Scientist: A phenylalanine sits on one of this target's strands, with a second on a neighbouring strand and loops alongside. The target is a phage-related protein from Sphingomonas, possibly just one domain, and the design is an 85-residue minibinder.

Target sequence: MAQFPTQPVLSRGESPSLFDRVLEDNTVKSDTEGGYEFRRPRFTRARRITFTTGFIALPHADYQTIMAFEAAHTRSLPFTYFDYLHGTFHQVRFDEVKTKYVGVGRNRMWDITIKMTEV

Starting design: SPSEEAKNLNEKDVEELLRELIKLFKENGGDPKEIEKLEELVNKGDYDKAIDQAVEIFRKMYLAGKPITDEMMRTLAVLQFWKNQ

Here is the predicted structure of the unmutated complex.
Amino acid sequence: MAQFPTQPVLSRGESPSLFDRVLEDNTVKSDTEGGYEFRRPRFTRARRITFTTGFIALPHADYQTIMAFEAAHTRSLPFTYFDYLHGTFHQVRFDEVKTKYVGVGRNRMWDITIKMTEV
Amino acid sequence: SPSEEAKNLNEKDVEELLRELIKLFKENGGDPKEIEKLEELVNKGDYDKAIDQAVEIFRKMYLAGKPITDEMMRTLAVLQFWKNQ
Repeated sequence: MAQFPTQPVLSRGESPSLFDRVLEDNTVKSDTEGGYEFRRPRFTRARRITFTTGFIALPHADYQTIMAFEAAHTRSLPFTYFDYLHGTFHQVRFDEVKTKYVGVGRNRMWDITIKMTEV
Repeated sequence: SPSEEAKNLNEKDVEELLRELIKLFKENGGDPKEIEKLEELVNKGDYDKAIDQAVEIFRKMYLAGKPITDEMMRTLAVLQFWKNQ
């Protein structure tokens, strides 16, 4: 299983200002007589985490590295991601990769936003 | 996958993986004092605490922009899954 690209393969790390995590809602609403709402766990497995991360003004060479990694995995193949704020390893797949060209003059640079969900 | 690999490990395997990580940390600029603590935990057979120490060494290297290898990440992921099962 491949690992999400880090330094030194990239010239720099993820941008912490873009980091976010969202826990899966695993509850199920149940109808009751009189319209009361009742919630219970939908399933017994651990809740999946969806991570958002990315890069601001990433040099073009590093952008090419990220895009090659995405092309090799698509939304199909899982890879290992390290949540560097919590010190935890996760098996994830890409949900979404958004890119925006932000280069100035001859400096080709990209903003990248990545969403990935635990498998 | 790391989680599936973890299911097949015994404590001898865990020790071997931790000693390989010690070598990799020394080679890639890990903090010598923190590596010494990791060695002590491995020598005592306290593998759960050793895994926690190894992850913290790795996390600090990651944040400092030190050389991170695919082998470090794969090995740590396997060890952390082993500890948590």

How do they fit together?

Colleague: All the structures and binding effects here are computed, and none is measured. Your phenylalanine is target F89, and its neighbour is F82. The binder lays helices 4 and 5 over them, reaching target loop residues such as Q3, T6 and Y84, while its N-terminus lies by target M1 and Q91.

Scientist: Take that design as the current lead. After the binder mutation S1H, is it predicted to attach better?

Colleague: No, less well. Binder S1 only grazes target M1 and Q91. Histidine settles against M1, but binder S3 loses its hydrogen bond to Q91. The ring may shift the terminus at the expense of that polar contact.

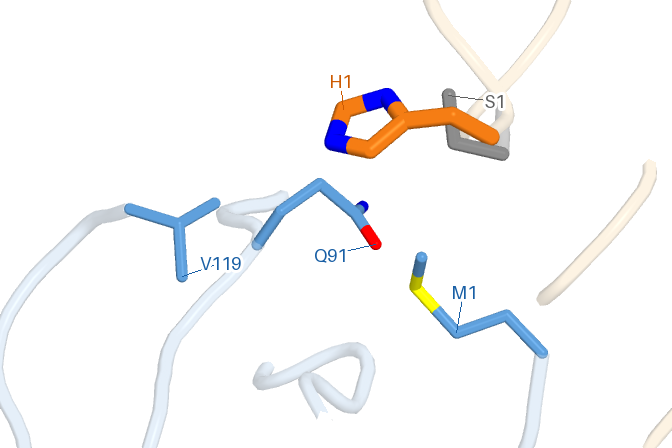
Binder mutation S1H near target M1 and Q91, with the old side chain gray, the new one orange and target residues blue. Only one of the repeated predictions is pictured each time, with dashes for its possible hydrogen bonds; the discussion ignores those that don't recur across predictions.

Scientist: Is the A77W candidate a worse binder than the current lead?

Colleague: Yes, it is predicted to be far worse. A77, on helix 5, rests against target F89. Tryptophan also reaches target H90 and Q91, but binder Q80 loses its hydrogen bond to the F89 backbone, S3 loses its bond to Q91, and P2 leaves target M1. I infer that the bulky ring props apart surfaces that alanine lets close.

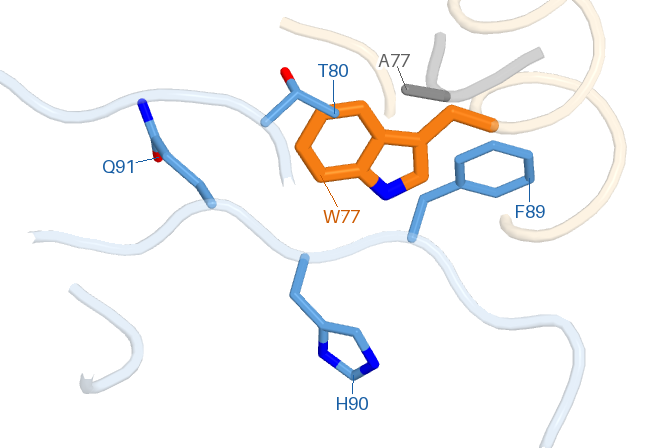
Binder mutation A77W with target F89, H90 and Q91.

Scientist: If the binder carried S3A/R59S/Y62W, would binding get stronger?

Colleague: No, it is expected to weaken sharply. Alanine gives up the S3 hydrogen bond to target Q91. On helix 4, R59 lies against target F82 and bonds to the Y84 backbone, whereas serine hardly reaches the target. Tryptophan keeps the packing of Y62 on target T6, F82 and Y84, but drops its hydrogen bond to E14. The lost polar contacts are a plausible cause, though no single mutation can be blamed.

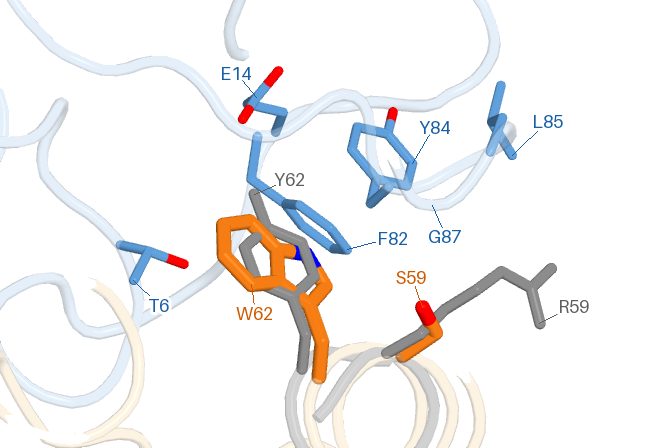
Binder mutations Y62W and R59S with target T6, E14, F82 and Y84.

Scientist: Is D70Q a gain or a loss?

Colleague: Seemingly neither; predicted binding is level, so the current lead stays. D70, on helix 5, leans on target Q3, and the longer, neutral glutamine only brushes it. Neither that packing nor the negative charge appears essential.

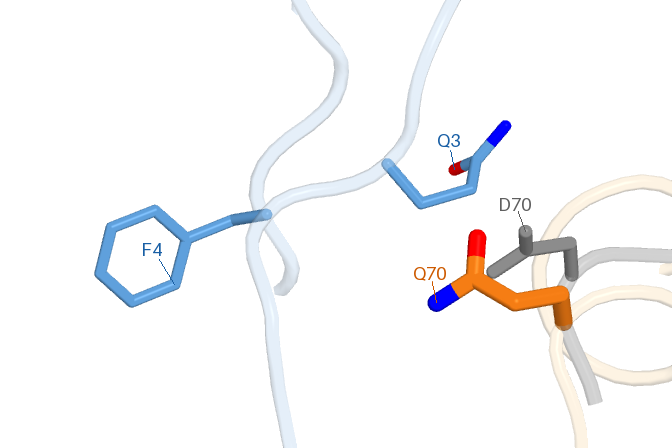
Binder mutation D70Q beside target Q3 and F4.

Scientist: Does F58V make the binder attach better?

Colleague: No, far less well in the prediction. F58, on helix 4, meets both target F82 and F89. With valine, the model finds no reliable binding arrangement, so I can't describe new contacts. Presumably the short, branched side chain leaves a hole in the aromatic cluster.

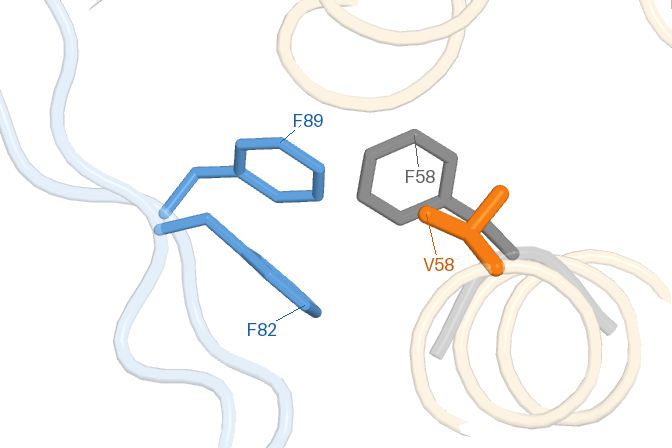
Binder mutation F58V with target F82 and F89.

Scientist: Is the P67N/D70Q/M73F candidate worse than the current lead?

Colleague: No, it is predicted to be better, and it becomes the current lead. Loop residue P67 skims target P8, while asparagine makes no lasting contact. Q70 only grazes target Q3 and V9. On helix 5, M73 touches target Q3 and F89, and phenylalanine adds F82. Binder Q80 and F81 also settle against F89, and Y62 trades its F82 contact for a hydrogen bond to T6. A fuller aromatic cluster is a tempting explanation, but the mutations arrive together, and only D70Q has a separate, neutral result.

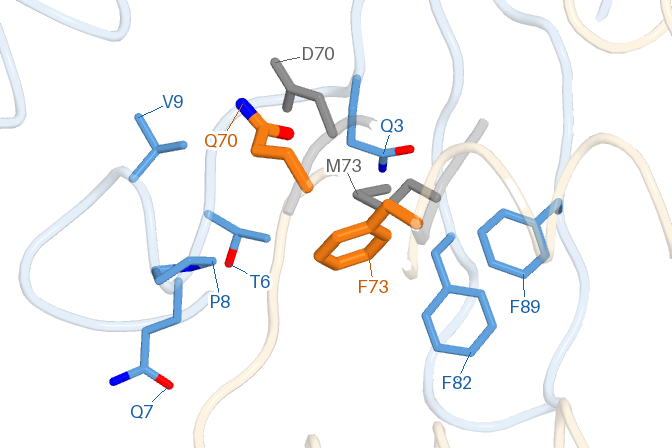
Binder mutations M73F and D70Q with target Q3, V9, F82 and F89.

Scientist: If that new lead carried Y62D, would it bind more strongly?

Colleague: No, predicted binding falls steeply. Y62 lies against target T6 and Y84 and hydrogen-bonds to T6. Aspartate scarcely reaches T6, Q7 or Y84, and new contacts from binder F73 to target T80 and Y81 don't compensate. Losing the ring probably empties this space, and a negative charge near target E14 may add to the cost.

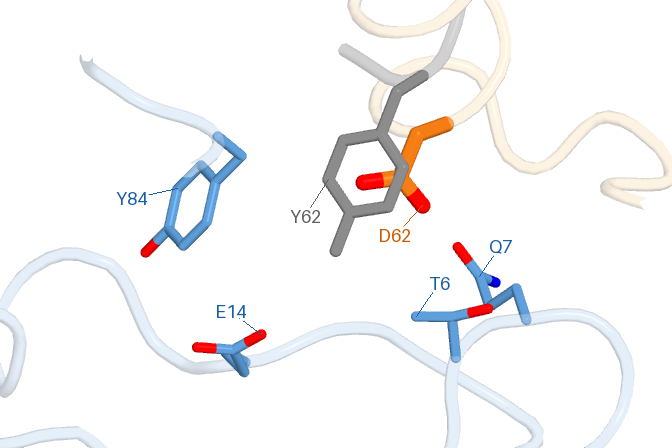
Binder mutation Y62D with target T6, Q7, E14 and Y84.

Scientist: Would you call S3F a gain or a loss?

Colleague: A wash, by the prediction, so it isn't kept. In the current lead, S3 at the start of helix 1 is only just in touch with target Q91. Phenylalanine rests against that residue, but a ring on a polar side chain at the rim seemingly earns little.

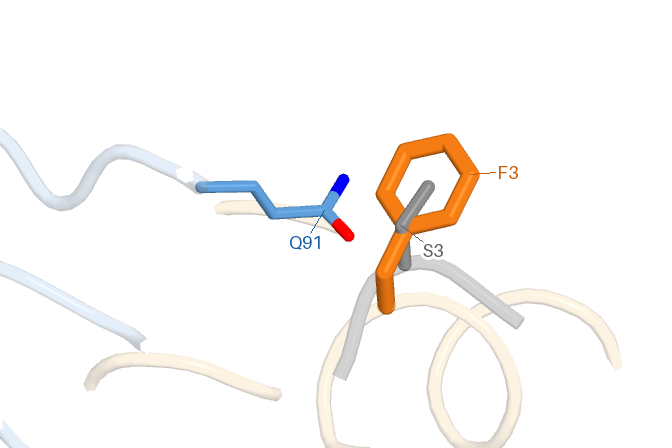
Binder mutation S3F beside target Q91.

Scientist: After L76Y, does the binder attach better?

Colleague: No, it is modelled to attach far less well. L76, on helix 5, sits against target F89, and the tyrosine candidate has no trustworthy docked structure. My inference is that a long, rigid ring with a polar tip doesn't fit the greasy space that leucine fills.

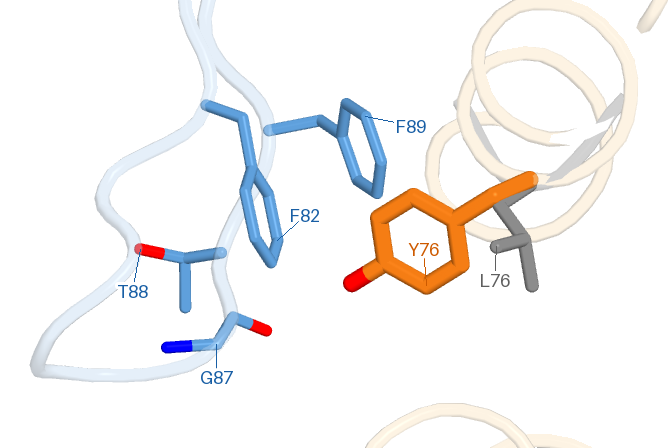
Binder mutation L76Y, laid onto the earlier design's pose, with target F82, G87, T88 and F89.

Scientist: Is Q70N worse than the current lead?

Colleague: No, it is better in the prediction and takes over as the current lead. Q70 merely skims target Q3 and V9, whereas N70 hydrogen-bonds to Q3 through its own backbone. Binder S3 gains a backbone bond to Q91, N67 meets target P8, and Y62 returns to F82 while losing its bond to T6. Aspartate and glutamine fare alike here, so being both short and neutral may help this end of helix 5 seat itself. The effect would be indirect, since the new bond doesn't use the side chain.

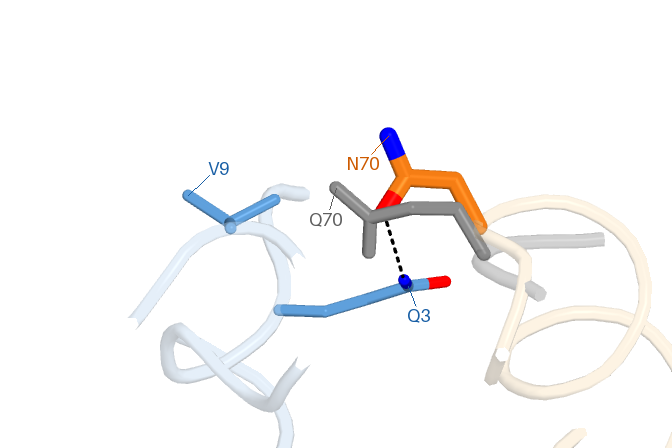
Binder mutation Q70N with target Q3 and V9.

Scientist: If the binder also carried G65F, would binding get stronger?

Colleague: Yes, it is expected to strengthen, making this candidate the current lead. G65, in the loop between helices 4 and 5, hardly contacts target Q7. Phenylalanine spreads over Q7, S11 and R12, and the backbones of binder Y62 and K66 now hydrogen-bond to Q7. Binder V55 also reaches F89, though Y62 leaves F82. The ring probably covers surface that glycine leaves bare, helping the two loops sit together.

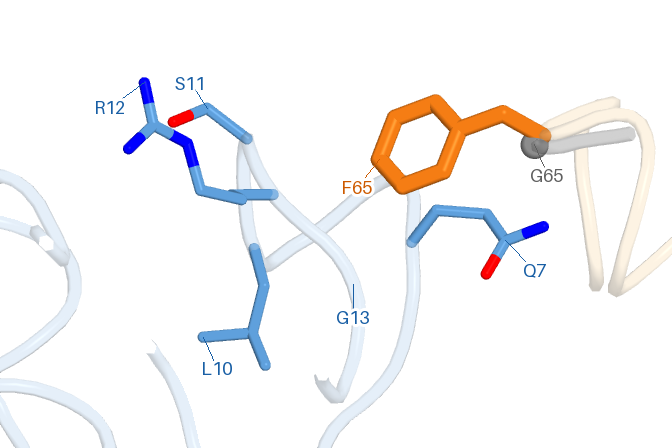
Binder mutation G65F with target Q7, S11 and R12.

Scientist: Is F73A a gain or a loss?

Colleague: A predicted loss, so F73 stays. In the current lead, its ring touches target Q3, T6, T80, Y81, F82 and F89, and alanine retains only Q3. Binder V55 and Q80 also lose their packing on F89, and S1 leaves M1. This suggests the ring fills a hollow between the target's strands and its N-terminal loop, although it doesn't tell us how methionine would compare.

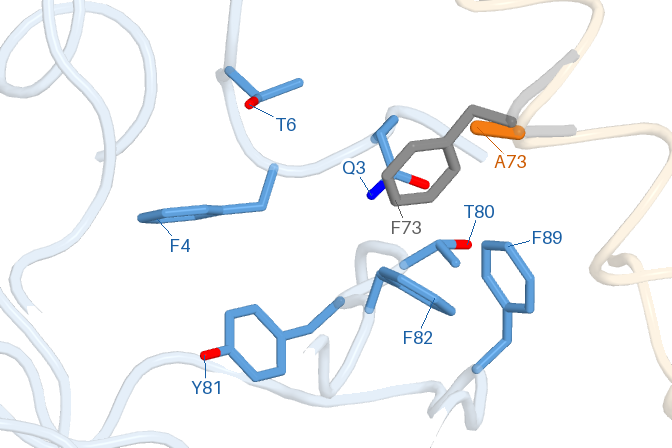
Binder mutation F73A with target Q3, T6, T80, Y81, F82 and F89.

Scientist: Does the binder attach better with R59P?

Colleague: No, the prediction is much poorer. R59 runs along target F82 and Y84 and hydrogen-bonds to the Y84 backbone. Proline loses that bond and only brushes those residues and G87. Binder V55 comes away from F82 and F89, and new contacts elsewhere, such as L63 with target L85, don't rescue it. Proline may distort helix 4 as well as lacking arginine's reach.

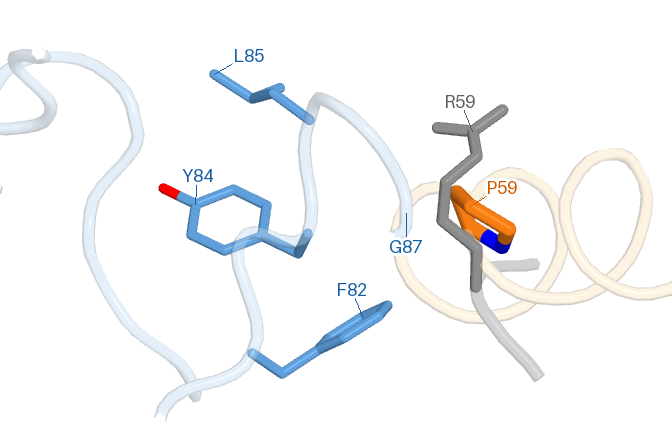
Binder mutation R59P with target F82, Y84, L85 and G87.

Scientist: Is the R74H candidate worse than the current lead?

Colleague: No, it is computed to be equivalent, and we leave it aside. R74, on helix 5, bonds to target Q3 through its backbone. Histidine only grazes Q3, and binder F81 slips off target F89 and H90. The contacts don't explain why those losses cost so little.

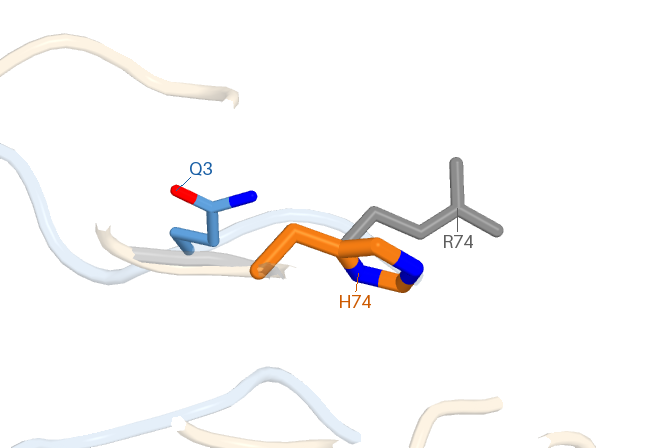
Binder mutation R74H beside target Q3.

Scientist: If the binder carried S1R, would binding get stronger?

Colleague: No, it is expected to stay about the same, so serine remains. Both side chains rest on target M1, and binder F81 loses its contact with H90. Arginine finds no new partner. Histidine's setback here came in a different design, and bulk alone evidently isn't always penalized.

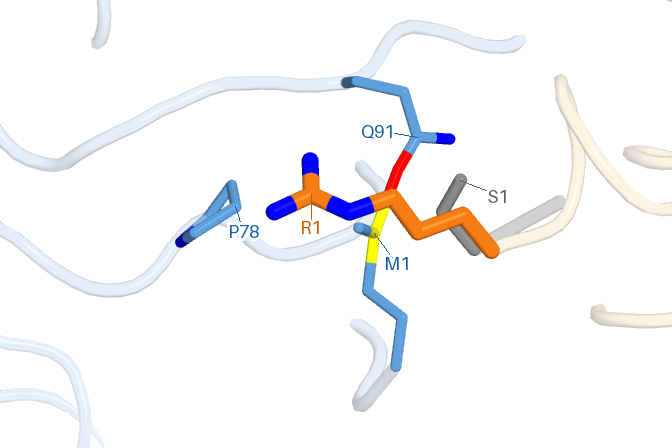
Binder mutation S1R with target M1, P78 and Q91.

Scientist: Is Y47F a gain or a loss?

Colleague: Neither, according to the prediction, and the current lead stands. Position 47 is on helix 4, but neither ring keeps contact with the target, so removing the hydroxyl would be expected to matter little.

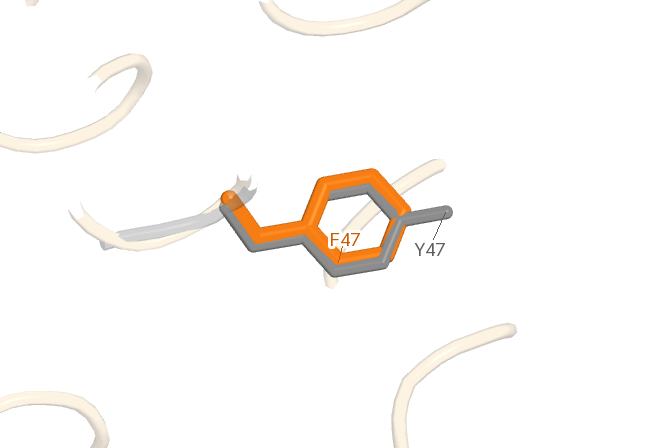
Binder mutation Y47F, with no target residue close enough to be drawn.

Scientist: Which design comes out best overall?

Colleague: The one carrying G65F/P67N/D70N/M73F relative to the start. It is predicted to bind far better than the starting design, and its interface is modelled with confidence.

Final design: SPSEEAKNLNEKDVEELLRELIKLFKENGGDPKEIEKLEELVNKGDYDKAIDQAVEIFRKMYLAFKNITNEMFRTLAVLQFWKNQ

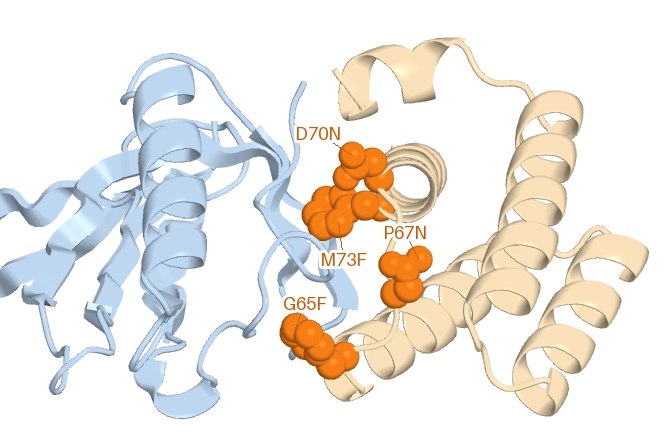
The whole final complex, with the target pale blue, the binder pale orange and the side chains that differ from the start as orange spheres.

Scientist: So what does this target want from a binder?

Colleague: The predictions favor a snug hydrophobic cover over target F82 and F89, with phenylalanine at binder positions 58 and 73, leucine at 76 and a small residue at 77. Beside that, they favor R59 reaching the target's Y84 backbone, and Y62 lying against T6 and Y84. Binder Q80 bonds to the backbone of target G87 and F89, though no mutation tests it directly.

Along the target's N-terminal loop, they favor an aromatic ring at binder position 65, over Q7, S11 and R12, and a short, neutral asparagine at 70, by Q3. The mutations at 47 and 74, S3F and S1R offer no predicted benefit.

They argue against shrinking the rings at 58, 62 or 73, putting proline at 59 or histidine at 1, and forcing large rings into 76 or 77. Extra bulk appears useful where the target has uncovered surface, and costly where the fit is already close.